# Shaping a nanobody against a *Burkholderia* LprI domain

A site that mixes exposed hydrocarbon with charged and polar groups poses two problems at once: a binder must cover the greasy patches while replacing the hydrogen bonds that polar atoms make with water. Our example is a surface of helices and loops on the lysozyme inhibitor LprI N-terminal domain-containing protein of *Burkholderia ambifaria*.

Target sequence: MAALVFIIFNHWQVFAASISDDAFERCLARTQKDRLSCESDCGLILQGCYEEGISEATEKSDVLQSKIASKSGGACSTLASVYIEDAKVMERDISRRAALLPGWVASELSLNFARQRLSNLRAIEKSCRQLK

Starting nanobody: QVQLVESGGRLVQTGGSLRLSCAASGDIFSILDMGWFRQAPGKEREFVAAISLESGTTYYADSVAGRFTISRDNAKNTVALQMNSLKPEDTAIYYCAAFVVDVSGSATVYWGQGTQVTVSS

Predicted structure:
């Protein structure tokens, strides 16, 4: 229990295989040699990894939201939809503010937002399955 | 304004062992990866080993796999290369490299000045 909680807060690296082995982490592993050999515009390699991670998490969330809509009662389908819409509103506001900061804060937050949406949809789907 | 300083290169006999160290200092926001390259006289620089400072994931060139081990000390922004079963073919200048995000948000590779490793017959 304590070790799992510590890992989650520390780096998000030892979640279930879908999180610790997601497209962002796979891209970082795949491009490690290329990043160290890079001569110019090296941030583009890192940016590509953020984009892969965000895209994968978002696609998985879309699939899961559709599953909830097709297999759960109206209240659960509404909960998932309302959660996603409210999350996106908050995320857009924060992302605008983060874009004013130097470094990779905006990219890091966008990835974490996409990961969190997927995680919360999984919790909703699990809980809604148990209501049958 | 990031500096990488290698140390530990020297003359050793075939079959011997040697440990190289590299420390990063300066205006660093974060370091994602550190690694080692080498260049023998008359040859192009070649990759040796890398480690992620975030995850600890390692990657080795085929020519050194099983003989060399890269390790990290994140508290000191330091990596080490343990080289065992050294061969004359390992003779080279060994360069440390780091993929660094600086405080301006740029991602850039920094290089050390190199440390000479010589393996005699």
């Amino acid at each position: 229990m304590a070790a799992l909680v510590f890992i989650i807060f520390n780096h998000w690296q030892v979640f279930a295989a879908s999180i610790s082995d997601d497209a962002f982490e796979r891209c970082l592993a795949r491009t490690q040699k290329d990043r160290l050999s890079c001569e110019s515009d090296c941030g583009l390699i890192l940016q590509g990894c953020y984009e892969e991670g965000i895209s994968e998490a978002t696609e998985k969330s879309d699939v899961l939201q559709s599953k909830i809509a097709s297999k759960s009662g109206g209240a659960c389908s509404t909960l998932a939809s309302v959660y996603i819409e409210d999350a996106k509103v908050m995320e857009r506001d924060i992302s605008r503010r983060a874009a004013l900061l130097p470094g990779w804060v905006a990219s890091e937050l966008s990835l974490n937002f996409a990961r969190q949406r997927l995680s919360n949809l999984r919790a909703i789907e699990k809980s809604c399955r148990q209501l049958k | 304004q990031v500096q990488l300083v290698e140390s530990g290169g020297r003359l050793v006999q075939t079959g011997g062992s040697l440990r190289l160290s590299c420390a990063a200092s300066g205006d660093i926001f974060s370091i994602l990866d550190m690694g080692w390259f080498r260049q023998a006289p008359g040859k192009e620089r070649e990759f040796v080993a890398a480690i992620s400072l975030e995850s600890g994931t390692t990657y080795y060139a085929d020519s050194v796999a099983g003989r060399f081990t890269i390790s990290r000390d994140n508290a000191k922004n330091t990596v080490a290369l343990q080289m065992n079963s050294l061969k004359p073919e390992d003779t080279a200048i060994y360069y440390c490299a780091a993929f660094v995000v600086d405080v301006s948000g740029s991602a850039t590779v920094y290089w050390g000045q190199g440390t000479q490793v010589t393996v005699s017959s």

All structures and outcomes here are computed, and none is measured. Numbering is sequential along each chain, with no antibody scheme. Each round alters the template, meaning the best design so far, and is compared with it.

## Round 1: D33L and A50H

Binder Asp33, in CDR1, forms a salt bridge with target Arg35, hydrogen-bonds to Gln32 and rests against Leu36. Binder Ala50, in CDR2, also meets target Gln32. The variant is far less likely to bind, by the model, and is dropped. It cannot be placed reliably. Lost charge pairing or crowding by histidine could be responsible.

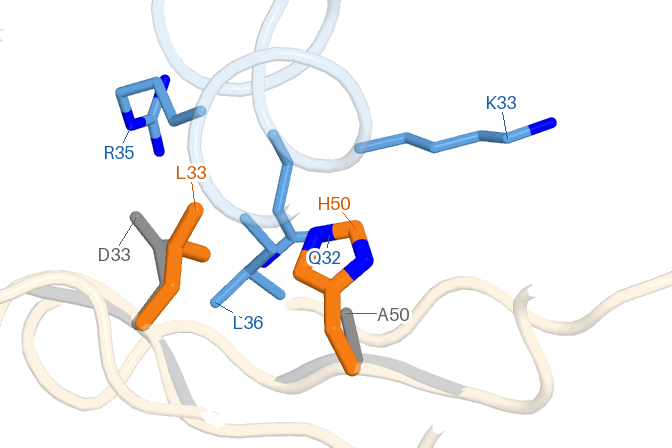
D33L and A50H laid onto the earlier pose, with old side chains gray, new ones orange, and target Gln32, Lys33, Arg35 and Leu36 blue. In every panel, a dashed line is a polar contact in that particular model; the text counts only contacts that most of the models share.

## Round 2: S55R

Binder Ser55, in CDR2, has no consistent partner. Arginine is about equal by the score, so the template stands. It reaches target Ile19 and forms a salt bridge with Glu25, perhaps gaining only enough to pay for immobilizing a long side chain.

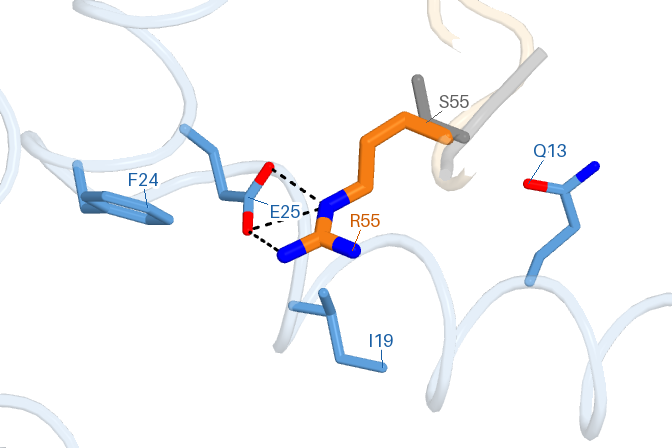
S55R with target Ile19 and Glu25.

## Round 3: G35V

In CDR1, binder Gly35 just grazes target Leu36. Valine proves far inferior by the score and is discarded. No dependable binding geometry emerges, suggesting that a branched side chain does not fit the existing arrangement.

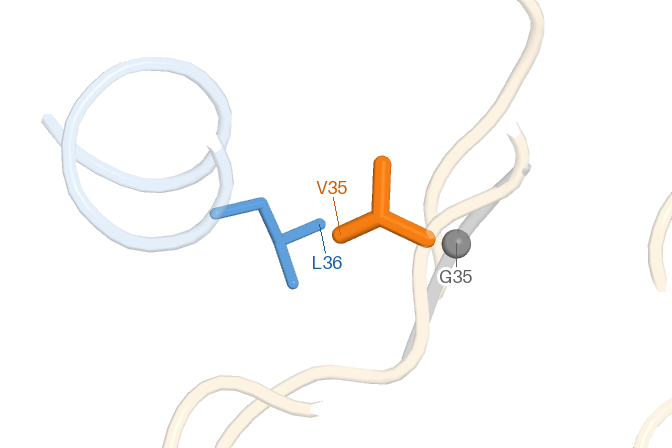
G35V laid onto the earlier pose, beside target Leu36.

## Round 4: S106G

Binder Ser106, in CDR3, makes no lasting target contact. By the model, the glycine variant is far more likely to bind, and it becomes the template. The nanobody shifts, and the Gly106 backbone hydrogen-bonds to target Trp104. Glycine permits unusual backbone angles and close approach, either of which may enable this bond.

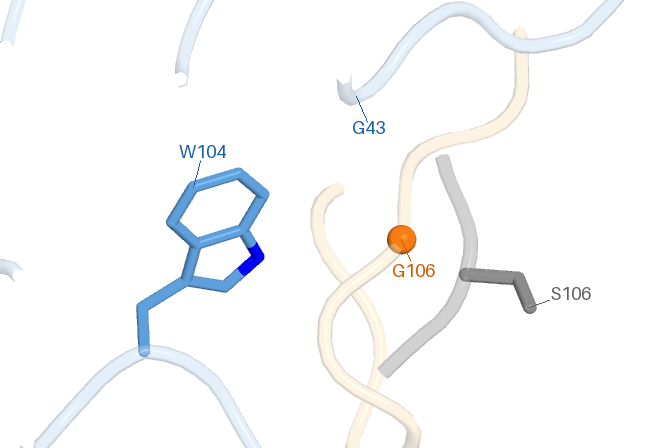
S106G with target Gly43 and Trp104.

## Round 5: D33N

This change alters only binder Asp33, the partner of target Gln32, Arg35 and Leu36. The result is far inferior by the score, so aspartate stays. The variant's placement is uncertain. Asparagine has nearly the same shape without the charge, which points to the Arg35 salt bridge as the important feature.

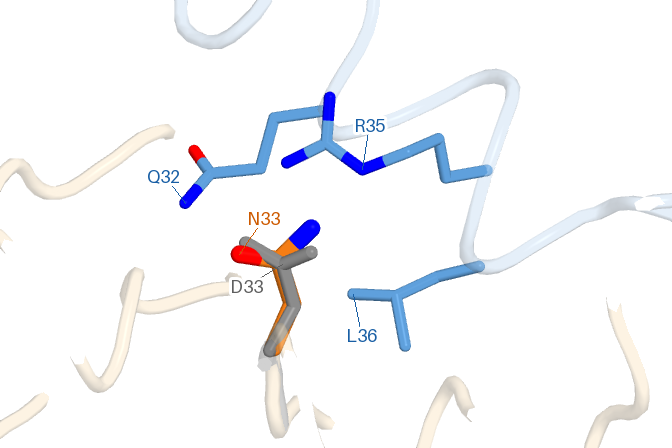
D33N laid onto the earlier pose, with target Gln32, Arg35 and Leu36.

## Round 6: A98F and A107V

In CDR3, binder Ala98 brushes target Leu36, and binder Ala107 sits against target Cys42. The pair leaves the nanobody much less likely to bind, by the model, and is rejected. No trustworthy complex appears. Either larger side chain might hold the surfaces apart.

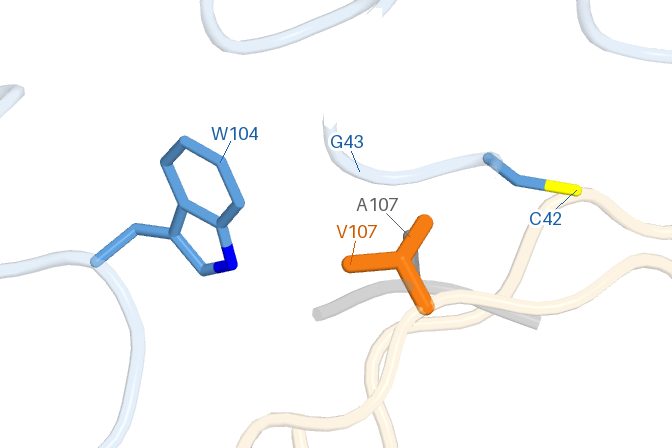
A107V with target Cys42, Gly43 and Trp104.

## Round 7: I51P

Binder Ile51, in CDR2, has only marginal contact with target Gln32. By the score, proline is far inferior, and the template holds. The model finds no convincing placement. Proline lacks an amide hydrogen and restricts the backbone, so it may distort the strand supporting CDR2.

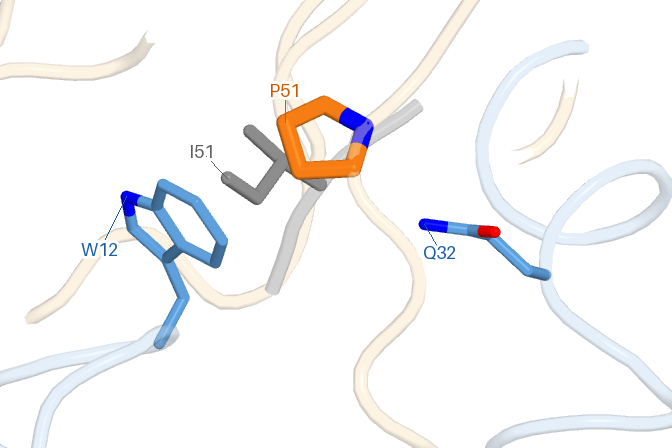
I51P with target Trp12 and Gln32.

## Round 8: S104V

Binder Ser104, in CDR3, lightly touches target Gly103. Valine makes binding far less likely, by the model, and is not kept. The faint contact persists while the nanobody shifts. The contacts do not explain so large a loss.

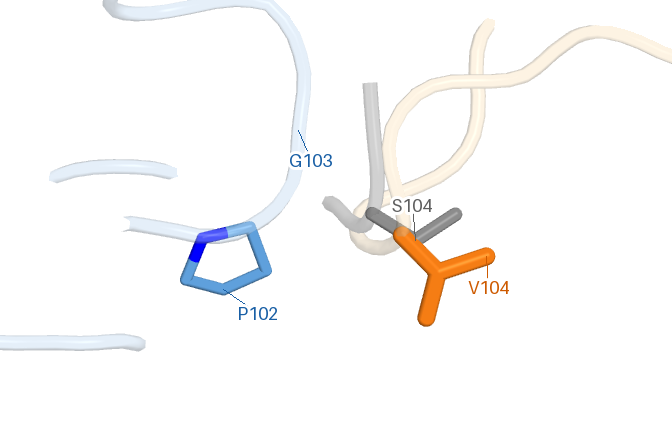
S104V with target Pro102 and Gly103, the old binder laid onto the new pose.

## Round 9: F99Y and V103L

In CDR3, binder Phe99 lies against target Arg35 and Cys42, while binder Val103 shares a backbone hydrogen bond with target Gly103. This variant is superior by the score, and both changes enter the template.

The old contacts survive. Tyr99 adds a hydrogen bond to the target's Cys42 backbone, and the longer Leu103 reaches target Pro102. The hydroxyl, the extra nonpolar contact or both may account for the gain.

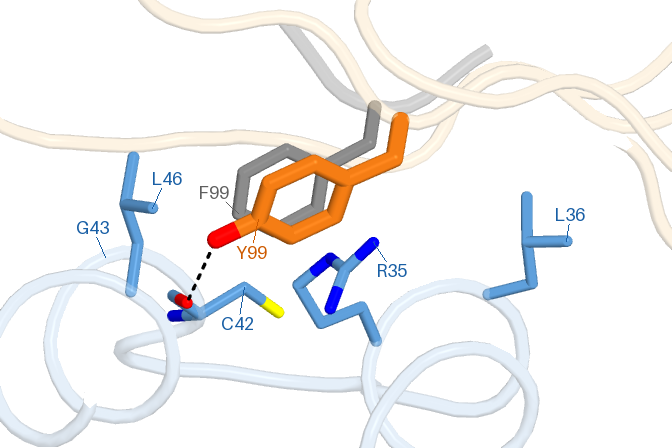
F99Y with target Arg35, Cys42 and Leu46.

## Round 10: S55G and A98Y

Binder Ser55 lacks a regular partner, and binder Ala98 skims target Leu36. The model rates the variant far less likely to bind, so it is set aside. The nanobody adopts a different pose, with neither new residue steadily engaged. As in round 6, a ring at position 98 is a suspect, though neither round isolates it.

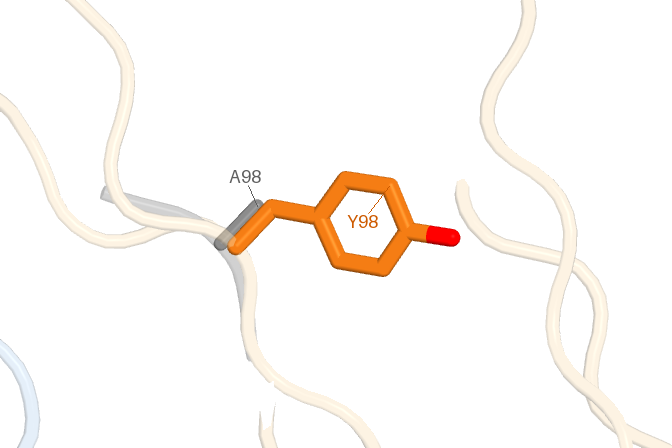
A98Y, with the old binder laid onto the new pose.

## Round 11: I51F and E54G

In CDR2, binder Ile51 and Glu54 scarcely reach target Gln32 and Gln13, respectively. The variant is about as likely to bind, by the model, and the template is unchanged. Phe51 keeps the glancing contact, while Gly54 has no stable one. Tolerance of a ring supports a backbone explanation for round 7.

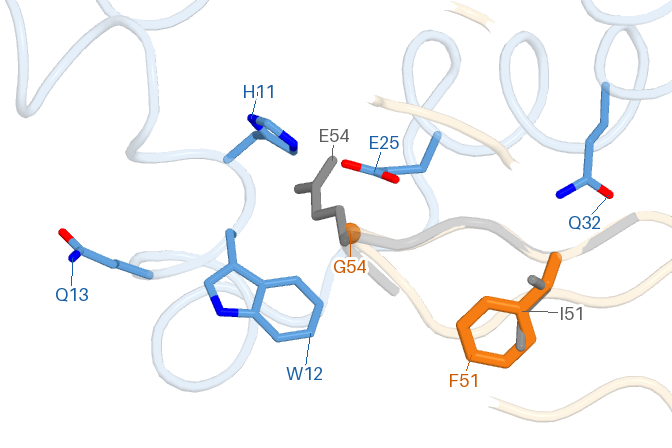
E54G and I51F with target Trp12, Gln13 and Gln32.

## Round 12: L103F

Binder Leu103 covers target Pro102 and bonds, backbone to backbone, with Gly103. Phenylalanine comes out roughly level by the score, so leucine remains. Both interactions persist, and the ring apparently adds nothing useful.

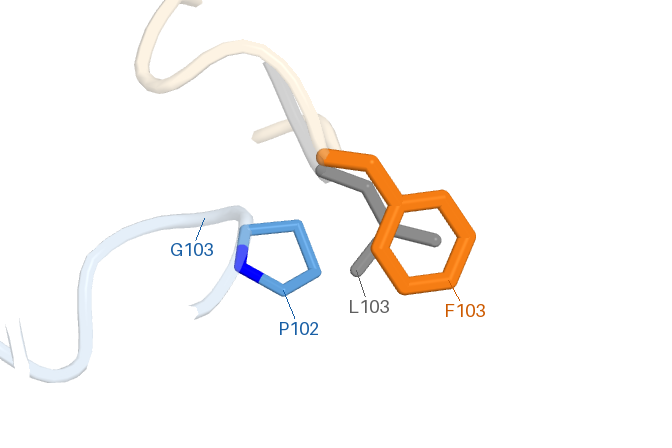
L103F with target Pro102 and Gly103.

## Round 13: A107Q

Binder Ala107, which nestles against target Cys42, now changes alone. Glutamine is far inferior by the score and is dropped. The complex has no reliable arrangement, probably because a space suited to a methyl group cannot hold a long polar side chain.

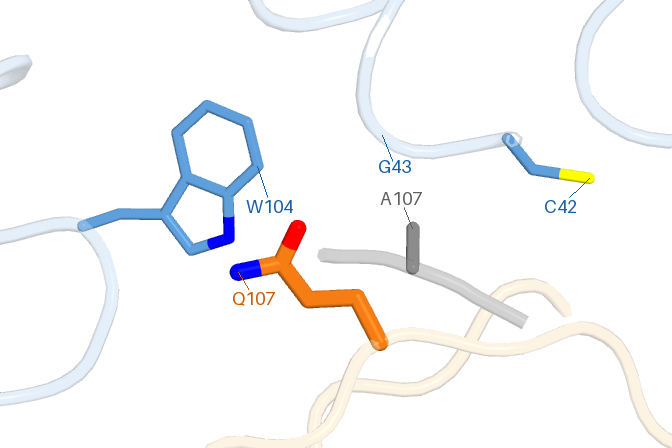
A107Q laid onto the earlier pose, with target Cys42, Gly43 and Trp104.

## Round 14: S52L and Y59Q

In CDR2, binder Ser52 grazes target Gln32, and binder Tyr59 leans on target Lys33. Together the changes make binding more likely, by the model, and both join the template.

Leu52 contacts target Leu28 and Gln32, with a backbone hydrogen bond to the latter. Gln59 meets target Gln32 and hydrogen-bonds to the Lys33 backbone. Binder Leu32, Thr57 and Tyr99 gain contacts with target Arg35, Ala29 and Leu46, respectively, although binder Asp33 loses its bond to Gln32. A closer overall fit plausibly explains the gain, which belongs to the pair.

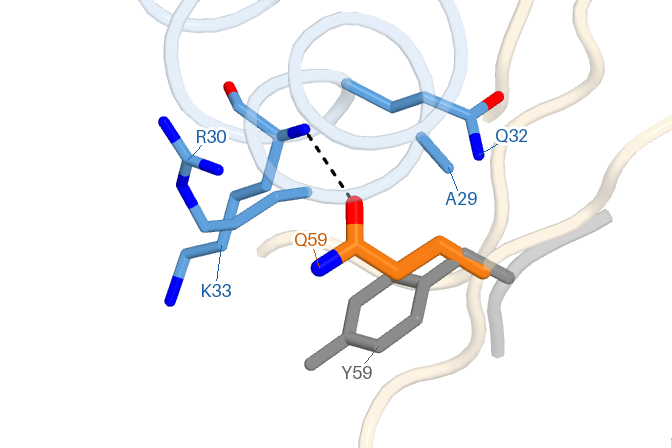
Y59Q with target Ala29, Arg30, Gln32 and Lys33.

## Round 15: E54P and A107D

Binder Glu54 now has no persistent partner, while binder Ala107 still meets target Cys42. By the score, this combination is far inferior, and it is discarded. Pro54 stays unengaged, and Asp107 touches and hydrogen-bonds to target Trp104. CDR2 trades packing on target Gln32 and Ala29 for hydrogen bonds. Crowding or charge burial at position 107 would fit the earlier results, but proline may contribute.

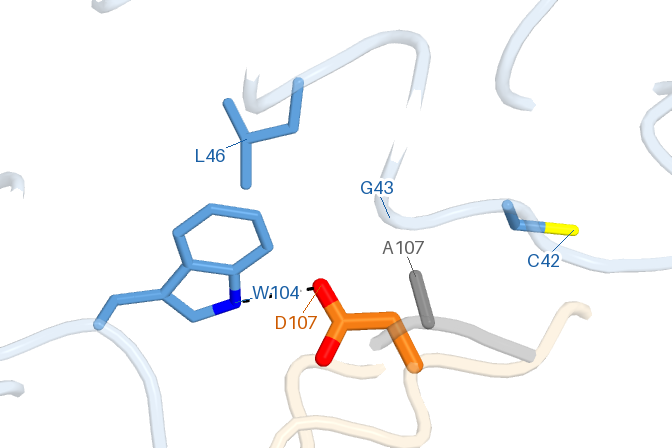
A107D with target Cys42, Leu46 and Trp104.

## Round 16: G35V and Y99Q

Binder Gly35 brushes target Leu36. Binder Tyr99 spans target Arg35, Cys42 and Leu46 and bonds to the Cys42 backbone. The variant is much less likely to bind, by the model, and the template stays.

Val35 presses against target Gln32 and Leu36. Gln99 hydrogen-bonds to target Arg35 and the Cys42 backbone but loses packing on Cys42 and Leu46. The pose moves, making some new contacts but breaking others, including binder Asp33 with target Leu36. Valine may act as a wedge, and losing the ring may add to the cost.

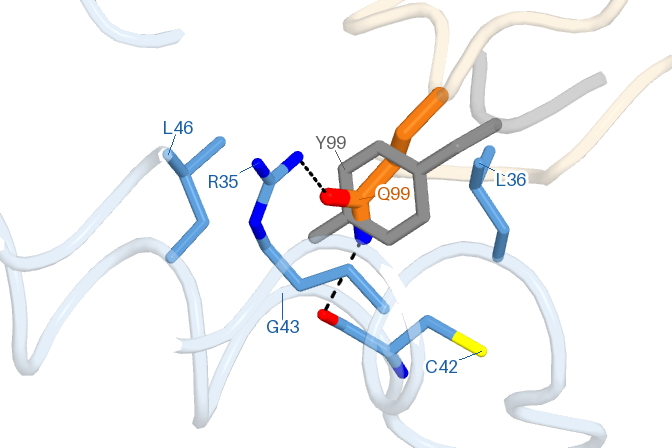
Y99Q with target Arg35, Cys42 and Leu46.

## Round 17: G35F

Binder Gly35, at the edge of contact with target Leu36, receives a ring. Phenylalanine is far inferior by the score and is rejected. No credible placement is found, which, with the valine results, suggests too little room.

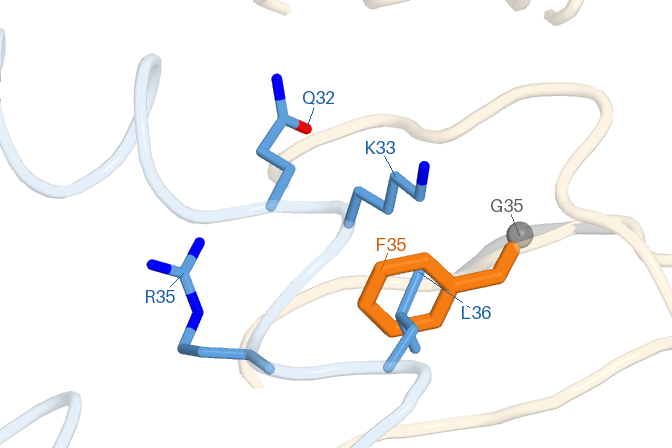
G35F laid onto the earlier pose, with target Gln32, Arg35 and Leu36.

## Round 18: I51F and G106R

Binder Ile51 skims target Gln32, and the backbone of binder Gly106 bonds to target Trp104. Binding becomes far less likely, by the model, and neither change is kept. Phe51 retains its light touch, but Arg106 has no steady partner. The Trp104 bond passes to binder Gly105, as in the starting design, and binder Leu52 loses packing on target Gln32. Since I51F is tolerated in round 11, on an earlier template, the loss of glycine is the likelier cause.

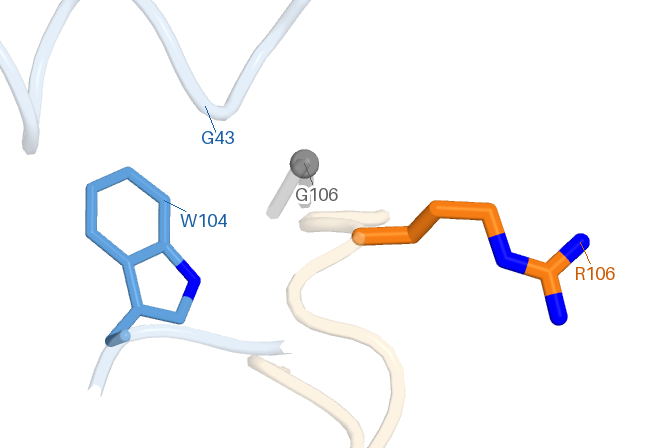
G106R with target Gly43 and Trp104.

## What this target wants

The best design comes from round 14. It carries S52L, Y59Q, F99Y, V103L and S106G, and is far superior to the start by the score, with a confidently predicted interface.

Final nanobody: QVQLVESGGRLVQTGGSLRLSCAASGDIFSILDMGWFRQAPGKEREFVAAILLESGTTQYADSVAGRFTISRDNAKNTVALQMNSLKPEDTAIYYCAAYVVDLSGGATVYWGQGTQVTVSS

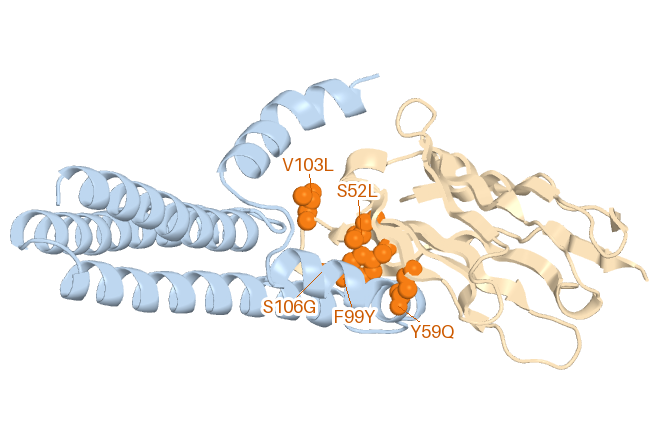
The final complex, with the target pale blue, the binder pale orange and side chains that differ from the start as orange spheres.

The predictions favor a negative charge at binder position 33, facing target Arg35, and an aromatic ring at 99, where tyrosine can also bond to the target's Cys42 backbone. Binder Leu32, Phe37, Phe47 and Val109 supply surrounding nonpolar contact. Leu52 and Gln59 are favored as a pair against the target helix bearing Gln32.

At the target's Pro102 to Trp104 loop, the favored binder has Val101, leucine or phenylalanine at 103, serine rather than valine at 104, and glycine at 106.

The predictions disfavor neutralizing binder Asp33, proline at 51, and added bulk at 35, 107 and possibly 98. A small residue with few contacts may be what lets the two surfaces meet.